Scientist: The target is a bacterial tRNA-specific adenosine deaminase, with this sequence: MSEDIKFLDIAYEEALKAYEKDEVPIGAVIVKDGEIIGKGHNQRIEKNNALYHAEIVAIEEACRNTGSWRLDGCTLYVTVEPCVMCAGAIMQSRIKKVVFGALDQKGGAVVSKYRLFDDGKLPFKVDYSLINYEKASIILKDFFLNKRRVSRER

The starting minibinder is: QNYFDDYQERQQIIREYIEDLREEIREAADEGNHEAYQRLLRELQDFYDRYEDYFDDDIIELARALL

Here is the predicted structure of the unmutated complex.
Amino acid sequence: MSEDIKFLDIAYEEALKAYEKDEVPIGAVIVKDGEIIGKGHNQRIEKNNALYHAEIVAIEEACRNTGSWRLDGCTLYVTVEPCVMCAGAIMQSRIKKVVFGALDQKGGAVVSKYRLFDDGKLPFKVDYSLINYEKASIILKDFFLNKRRVSRER
Amino acid sequence: QNYFDDYQERQQIIREYIEDLREEIREAADEGNHEAYQRLLRELQDFYDRYEDYFDDDIIELARALL
Repeated sequence: MSEDIKFLDIAYEEALKAYEKDEVPIGAVIVKDGEIIGKGHNQRIEKNNALYHAEIVAIEEACRNTGSWRLDGCTLYVTVEPCVMCAGAIMQSRIKKVVFGALDQKGGAVVSKYRLFDDGKLPFKVDYSLINYEKASIILKDFFLNKRRVSRER
Repeated sequence: QNYFDDYQERQQIIREYIEDLREEIREAADEGNHEAYQRLLRELQDFYDRYEDYFDDDIIELARALL
């Protein structure tokens, strides 16, 4: 069994928290030496702040918990491919690897719209893996489907 | 891969939601129901403002044409 699936499951639990608050259900966790040091979920609407993506929240918590701006040797697990903002934050934080469970075809900065970790001109080395993690895609679909059903009932 | 299929299904769900609102807006306008018309426009504006990052470009254009 993949350790990556274990931590994507925990990121998914964070996504469920966002879902319950009417946020797009994306979740993230940061792991060092097999231990979770930060978690986050999408809170942009709740906090009225464009920066409050799951990855940014998780990075902030991990930095706070470790007392360092550097997250050397850490892996970030996120349910959906990082956007440009979060890819930049990942690079600046010195995170070693990112594992994501679904593509963001419109705005994904790792393999979809851009390939920022493969650019070759930036002074950062971030490894990454895409895992086929169906729950990440299904929860996004269900979120918007539920919006339509609730709207129709009123 | 199944996550690619789910992306397209998600876009269709979003499109159908906006198209449903468009039809209700047209019906309210046809009936002279100003109160329903304004309420439905606010619902569309709120949905757009909250979630437009997740819309394909053609869906964005559809919503903007109504707002």

All structures and binding effects here are computed, not measured.

Does Y54L, in the binder's second helix, leave predicted binding unchanged?

Colleague: Yes, essentially. The tyrosine rests against the target's V24, I26 and F144, and leucine keeps V24 and F144. A smaller hydrophobic side chain seems adequate here, but with no gain, the starting sequence remains the working design.

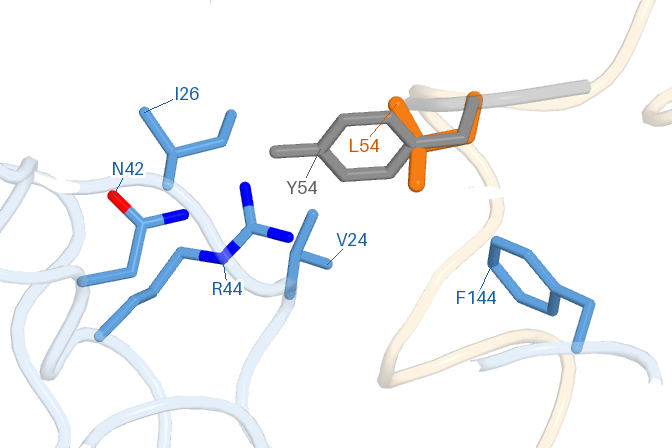
Y54L beside target V24, I26 and F144, with the old side chain in gray, the new one in orange and target residues in blue. Each close-up shows one of several predicted models, with close polar atoms joined by dashes; some don't hold up in repeat predictions, and the text doesn't count them.

Scientist: Do D6S and R10A together, in the first helix, leave the modelled affinity intact?

Colleague: No, predicted affinity drops. Serine still touches the target's S137, but alanine only grazes K141, where arginine lay along L140, K141 and F144. The binder's Y54 also loses target F144. Lost packing is a plausible cause, though the two changes aren't separated.

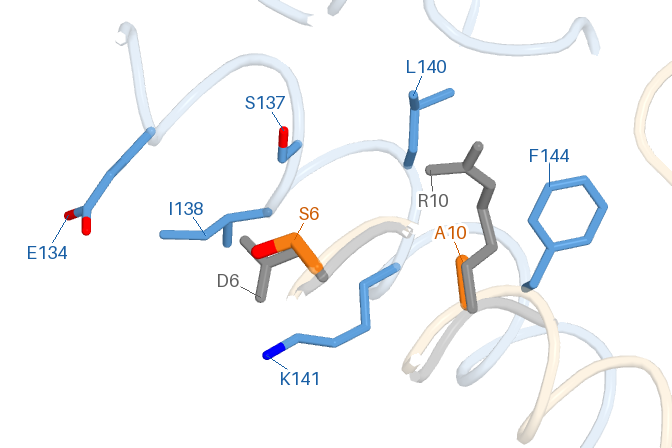
D6S and R10A near target S137, L140, K141 and F144.

Scientist: What happens to binding when the binder carries Y51L in the second helix and D57G in the third?

Colleague: It is predicted to deteriorate sharply, and the candidate has no reliable placement on the target. In the working design, Y51 lies against the target's V24, F143, F144 and K147 and hydrogen-bonds to D22 and K147, while D57 merely brushes target K106. Leucine can't supply those bonds, so I suspect that change, although glycine could also loosen its helix.

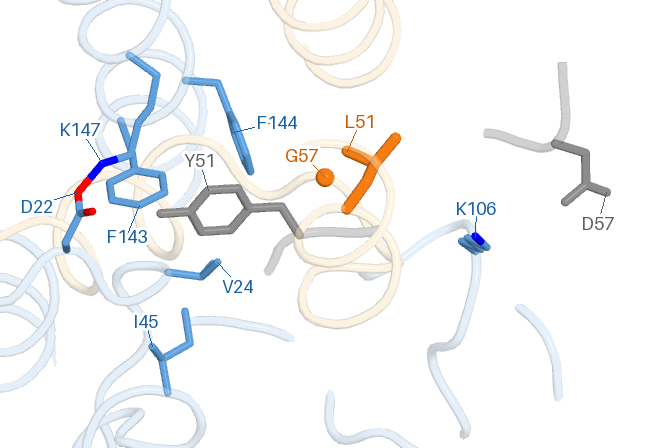
Y51L and D57G laid onto the earlier design's pose, near target D22, V24, K106, F143, F144 and K147.

Scientist: What verdict would you give R10F alone?

Colleague: Neutral; predicted binding is flat. The ring covers the same target residues as arginine, L140, K141 and F144, suggesting that the charge is dispensable. Elsewhere, the binder's E16 and D20 lose some contact with target R148, and its Y51 loses a hydrogen bond to target D22. The working design keeps arginine.

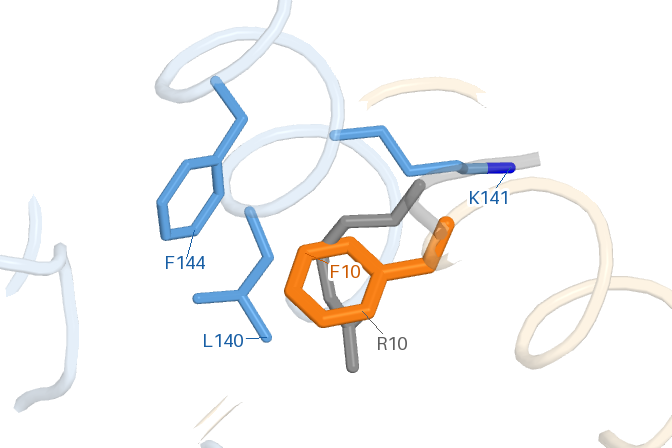
R10F against target L140, K141 and F144.

Scientist: Does E16Y, further along the first helix, strengthen or weaken the modelled complex?

Colleague: Neither, so it isn't kept. Glutamate lies against the target's R148 and forms a salt bridge with it, whereas tyrosine finds no lasting partner. That salt bridge appears to contribute little.

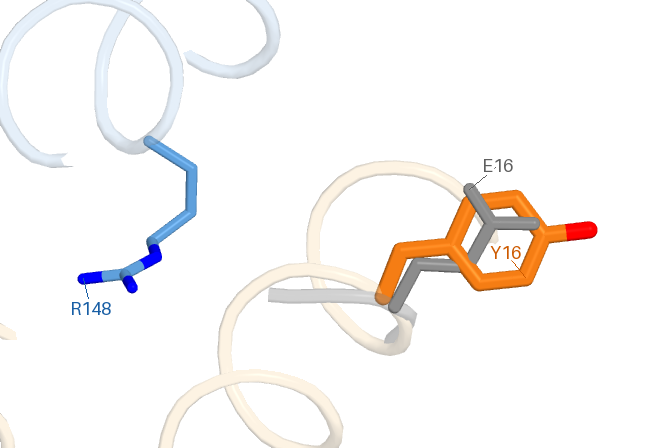
E16Y near target R148.

Scientist: Is the combination of E24D, Y51Q and I60L, one in each helix, harmful or helpful?

Colleague: Harmful, the predictions say. Binder position 24 stays clear of the target, and position 60 still only skims its K106. Glutamine at 51 retains target F143 and F144 but loses V24 and the bonds to D22 and K147. The binder's R50 picks up a hydrogen bond to the D22 backbone, yet also comes close to the similarly charged K147. Losing the tyrosine is the likeliest explanation.

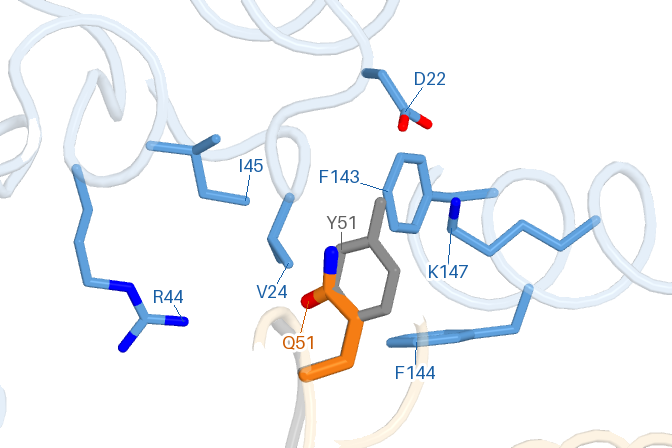
Y51Q among target D22, V24, F143, F144 and K147.

Scientist: Does R10L leave predicted binding unchanged?

Colleague: No, it goes up, and this becomes the working design. Leucine sits against the target's K141 and F144 and lets go of L140. Nearby, the binder's D6 gains a hydrogen bond to target S137, and Q1 replaces Y3 against target N132. Removing a positive charge beside K141 may help, but phenylalanine did that without benefit, so leucine's shape probably matters too.

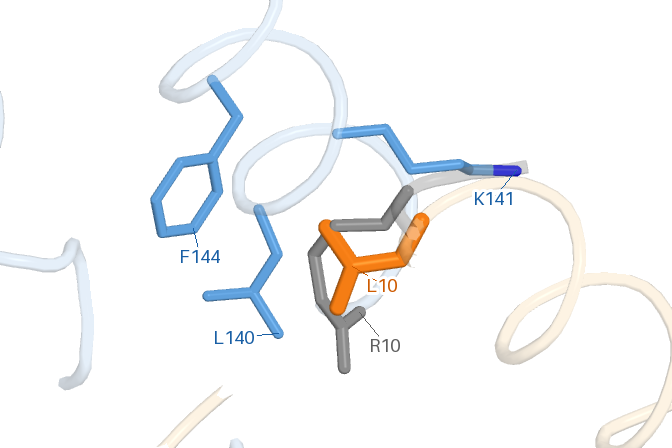
R10L beside target L140, K141 and F144.

Scientist: Does F4L, near the start of the first helix, leave the modelled affinity intact?

Colleague: Yes, it is about the same. Either side chain only grazes the target's Q105, so there seems little to gain or lose. F4 stays.

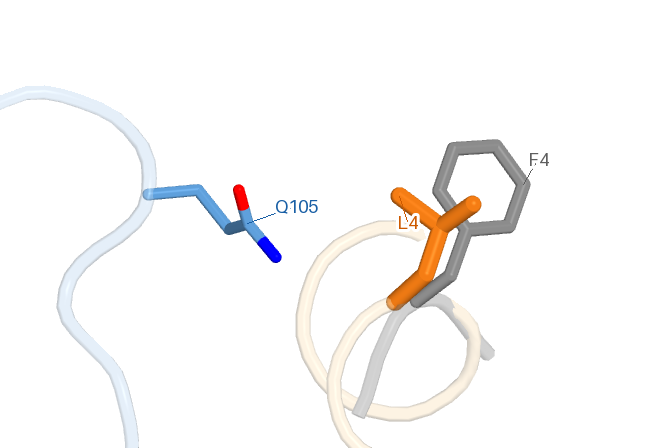
F4L near target Q105.

Scientist: What happens to binding with L10F and Y17I in the first helix, plus Y51D?

Colleague: It is expected to deteriorate. Phenylalanine at 10 regains the target's L140, but isoleucine at 17 keeps only R148, where tyrosine also reached K147 and S151. Aspartate at 51 touches target F144 and forms a salt bridge with K147, while giving up V24 and F143. New charge pairing evidently doesn't rescue this candidate, though any of the three changes could contribute to the loss.

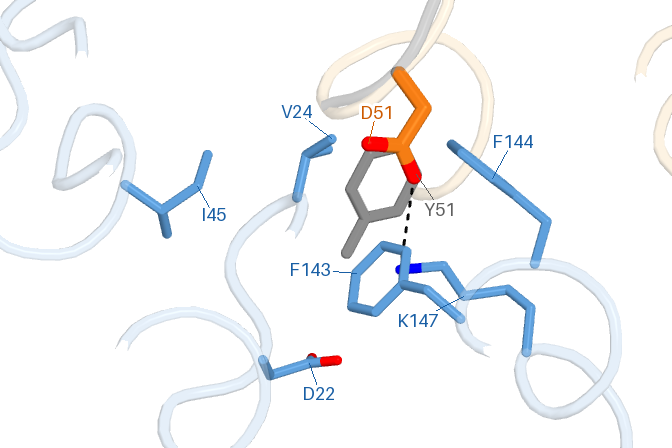
Y51D among target V24, F143, F144 and K147.

Scientist: What verdict would you give Y17L and Y51R, with L40Y in the second helix?

Colleague: Very unfavourable; predicted binding falls steeply, and no dependable arrangement of the complex emerges. The binder's L40 had no steady contact with the target, but both replaced tyrosines leaned on the target's K147. Arginine at 51 would bring a positive charge beside that lysine, which may compound the loss of the rings.

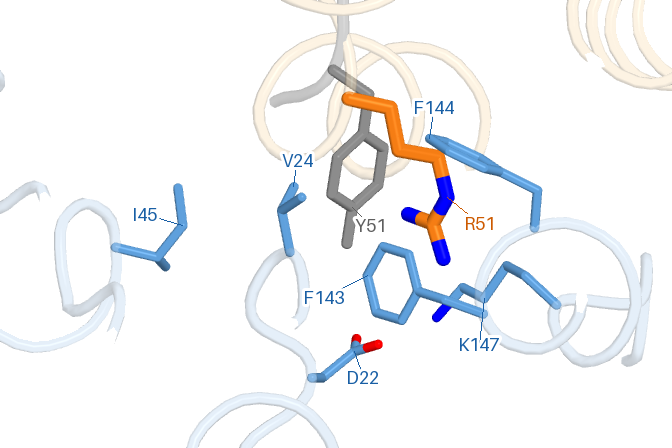
Y51R with target D22, V24, F143, F144 and K147.

Scientist: Does I13E in the first helix, paired with Y51W, strengthen or weaken the modelled complex?

Colleague: It weakens it greatly, leaving the binder's placement uncertain. I13 nestles against the target's K141, F144 and L145, a largely hydrophobic patch that should suit glutamate poorly. Tryptophan keeps position 51 aromatic, but is bulkier and lacks the hydroxyl. Either change could be responsible.

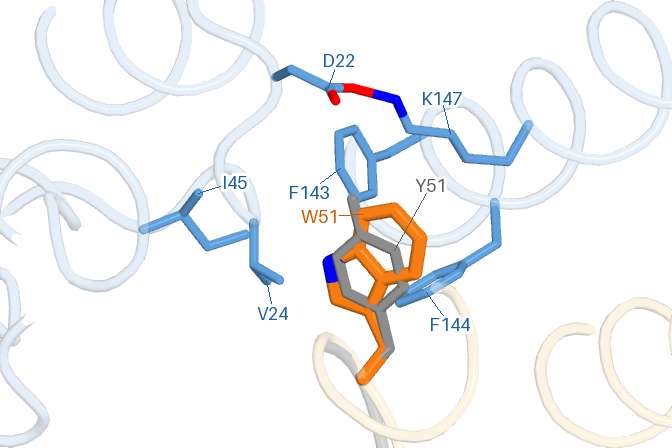
Y51W with target D22, V24, F143, F144 and K147.

Scientist: Are Y3F, E16L and E24M, all in the first helix, harmful or helpful?

Colleague: Helpful, according to the predictions, and all three enter the working design. Phenylalanine at 3 keeps the target's L103 and L130 and a backbone hydrogen bond to Q105, and adds A102 and N132. Leucine at 16 trades the salt bridge with target R148 for packing against it, and methionine at 24 just reaches target S151. Added nonpolar contact may explain the gain, but this candidate can't assign the credit.

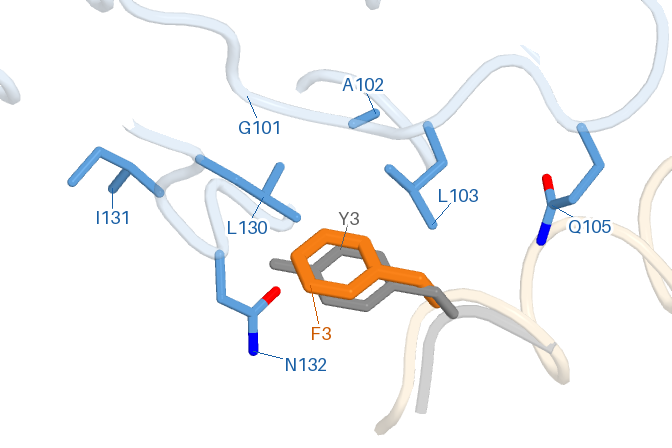
Y3F among target A102, L103, Q105, L130 and N132.

Scientist: Do D6L, E43K and Y51K leave predicted binding unchanged?

Colleague: No, it goes far down, with no trustworthy docked structure. In the working design, D6 bonds to the target's S137 and K141, and E43, in the second helix, hydrogen-bonds to target S151. The candidate removes both acids and the Y51 ring while adding lysines opposite a face rich in positive charge, so repulsion may add to the lost contacts.

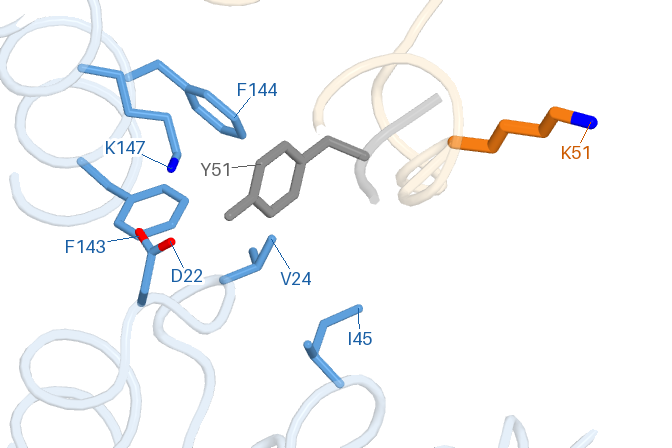
Y51K with target D22, V24, F143, F144 and K147.

Scientist: Do D6P, Y7V and L16I, in the first helix, leave the modelled affinity intact?

Colleague: No, it drops a great deal. Proline still touches the target's S137 but loses the hydrogen bond there and the salt bridge to K141. Valine at 7 keeps target Q105 and adds D104, and isoleucine at 16 stays on R148. The binder's F4 and D5 now meet target L103, while its F3 loses A102. Proline may distort the start of the helix, which would fit that rearrangement.

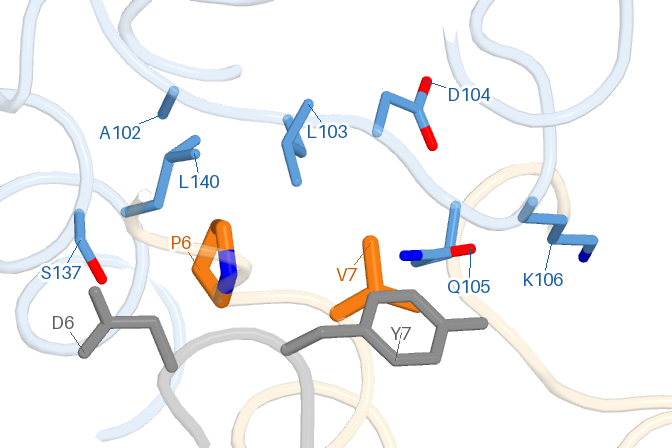
D6P and Y7V near target L103, D104, Q105 and S137.

Scientist: What happens to binding when the binder carries F3Y?

Colleague: It is predicted to stay level, so F3 is retained. Tyrosine holds the target's L103, L130 and Q105 but loses A102 and N132, and the binder's Y51 drops its hydrogen bond to target K147. Either ring seems to serve, which suggests that Y3F alone doesn't account for the earlier gain.

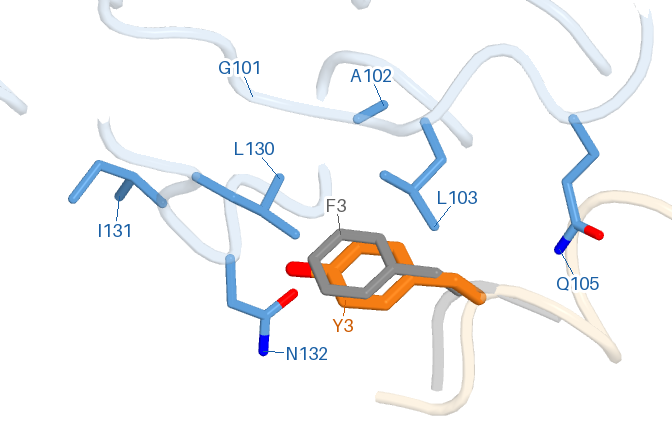
F3Y among target A102, L103, Q105, L130 and N132.

Scientist: What verdict would you give L16W and Y17Q, with R50E in the second helix?

Colleague: Strongly unfavourable; predicted binding goes well down. Tryptophan stays on the target's R148. Glutamine at 17 hydrogen-bonds to target S151 and the R148 backbone but loses K147. Glutamate at 50 keeps target R44 and I45, yet replaces a salt bridge to D22 with a potentially repulsive charge. The binder's Y51 also loses target I45 and its bond to the D22 backbone. Disruption around D22 is one possible cause, and losing the Y17 ring is another.

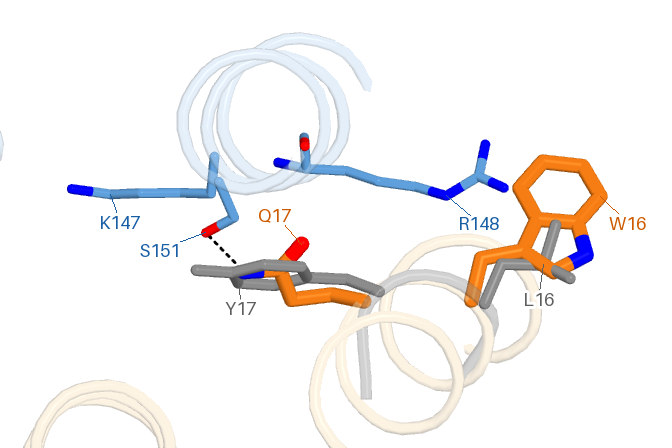
L16W and Y17Q near target K147, R148 and S151.

Scientist: Do L21K in the first helix and R39E in the second strengthen or weaken the modelled complex?

Colleague: They strengthen it, and both join the working design. Lysine at 21 hydrogen-bonds to the target's S151, which leucine hardly reached. Arginine at 39 sat near the target's likewise positive R154, and glutamate removes that pairing without making a steady contact itself. The new bond, reduced repulsion or both may be responsible.

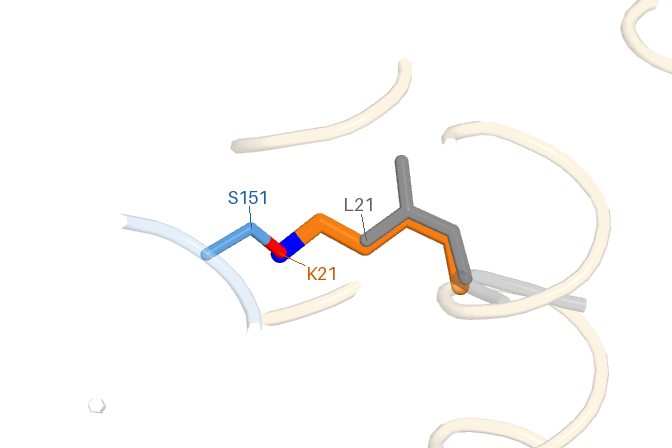
L21K beside target S151.

Scientist: Is Y51A on its own harmful or helpful?

Colleague: Very harmful in the predictions, so tyrosine stays. Alanine keeps only the target's F144, losing V24, F143 and the hydrogen bonds to K147 and the D22 backbone. The binder's R50 makes new contact with target D22, but apparently can't compensate. This isolates position 51 and supports the suspicion that it contributed to the losses in other candidates lacking the tyrosine.

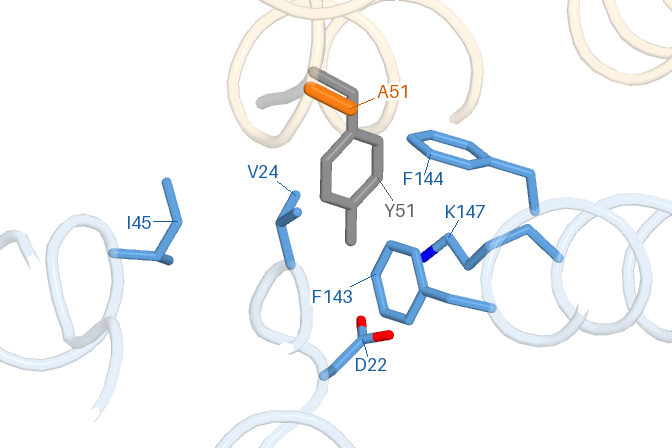
Y51A among target D22, V24, F143, F144 and K147.

Scientist: Which design is best overall?

Colleague: The one carrying Y3F, R10L, E16L, L21K, E24M and R39E. It is predicted to bind far better than the start, with a confidently modelled interface. Its sequence is: QNFFDDYQELQQIIRLYIEDKREMIREAADEGNHEAYQELLRELQDFYDRYEDYFDDDIIELARALL

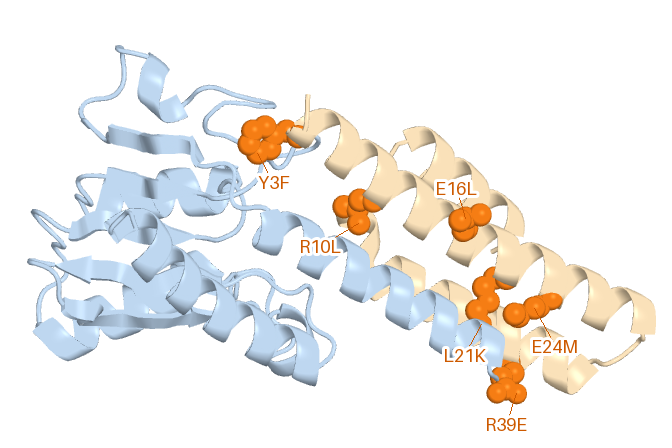
The whole final complex, with the target in pale blue, the binder in pale orange and the side chains that differ from the start as orange spheres.

Scientist: What does this target want from a binder?

Colleague: The predictions favour hydrophobic cover for the target's F144, supplied by binder L10, I13, I14, F47 and Y51. Tyrosine at 51 has the strongest support, probably because it combines broad packing with hydrogen bonds to target D22 and K147. Leucine does best among the residues tried at 10, and either phenylalanine or tyrosine suits position 3, against target L103 and L130.

Around that core, the favoured design pairs binder acids with target bases: D6 and E9 with K141, D20 with R148 and R152, and D53 with R44. Its L16 and Y17 lie along target R148, and its K21 bonds to target S151. Binder positions 4, 16 and 54 tolerate the single changes tried.

The predictions argue against replacing Y51. On weaker evidence, because the changes came in groups, they also discourage alanine at 10, proline at 6, an acid at 13 or 50, losing the ring at 17, and positive charge directly opposite the target's lysines and arginines.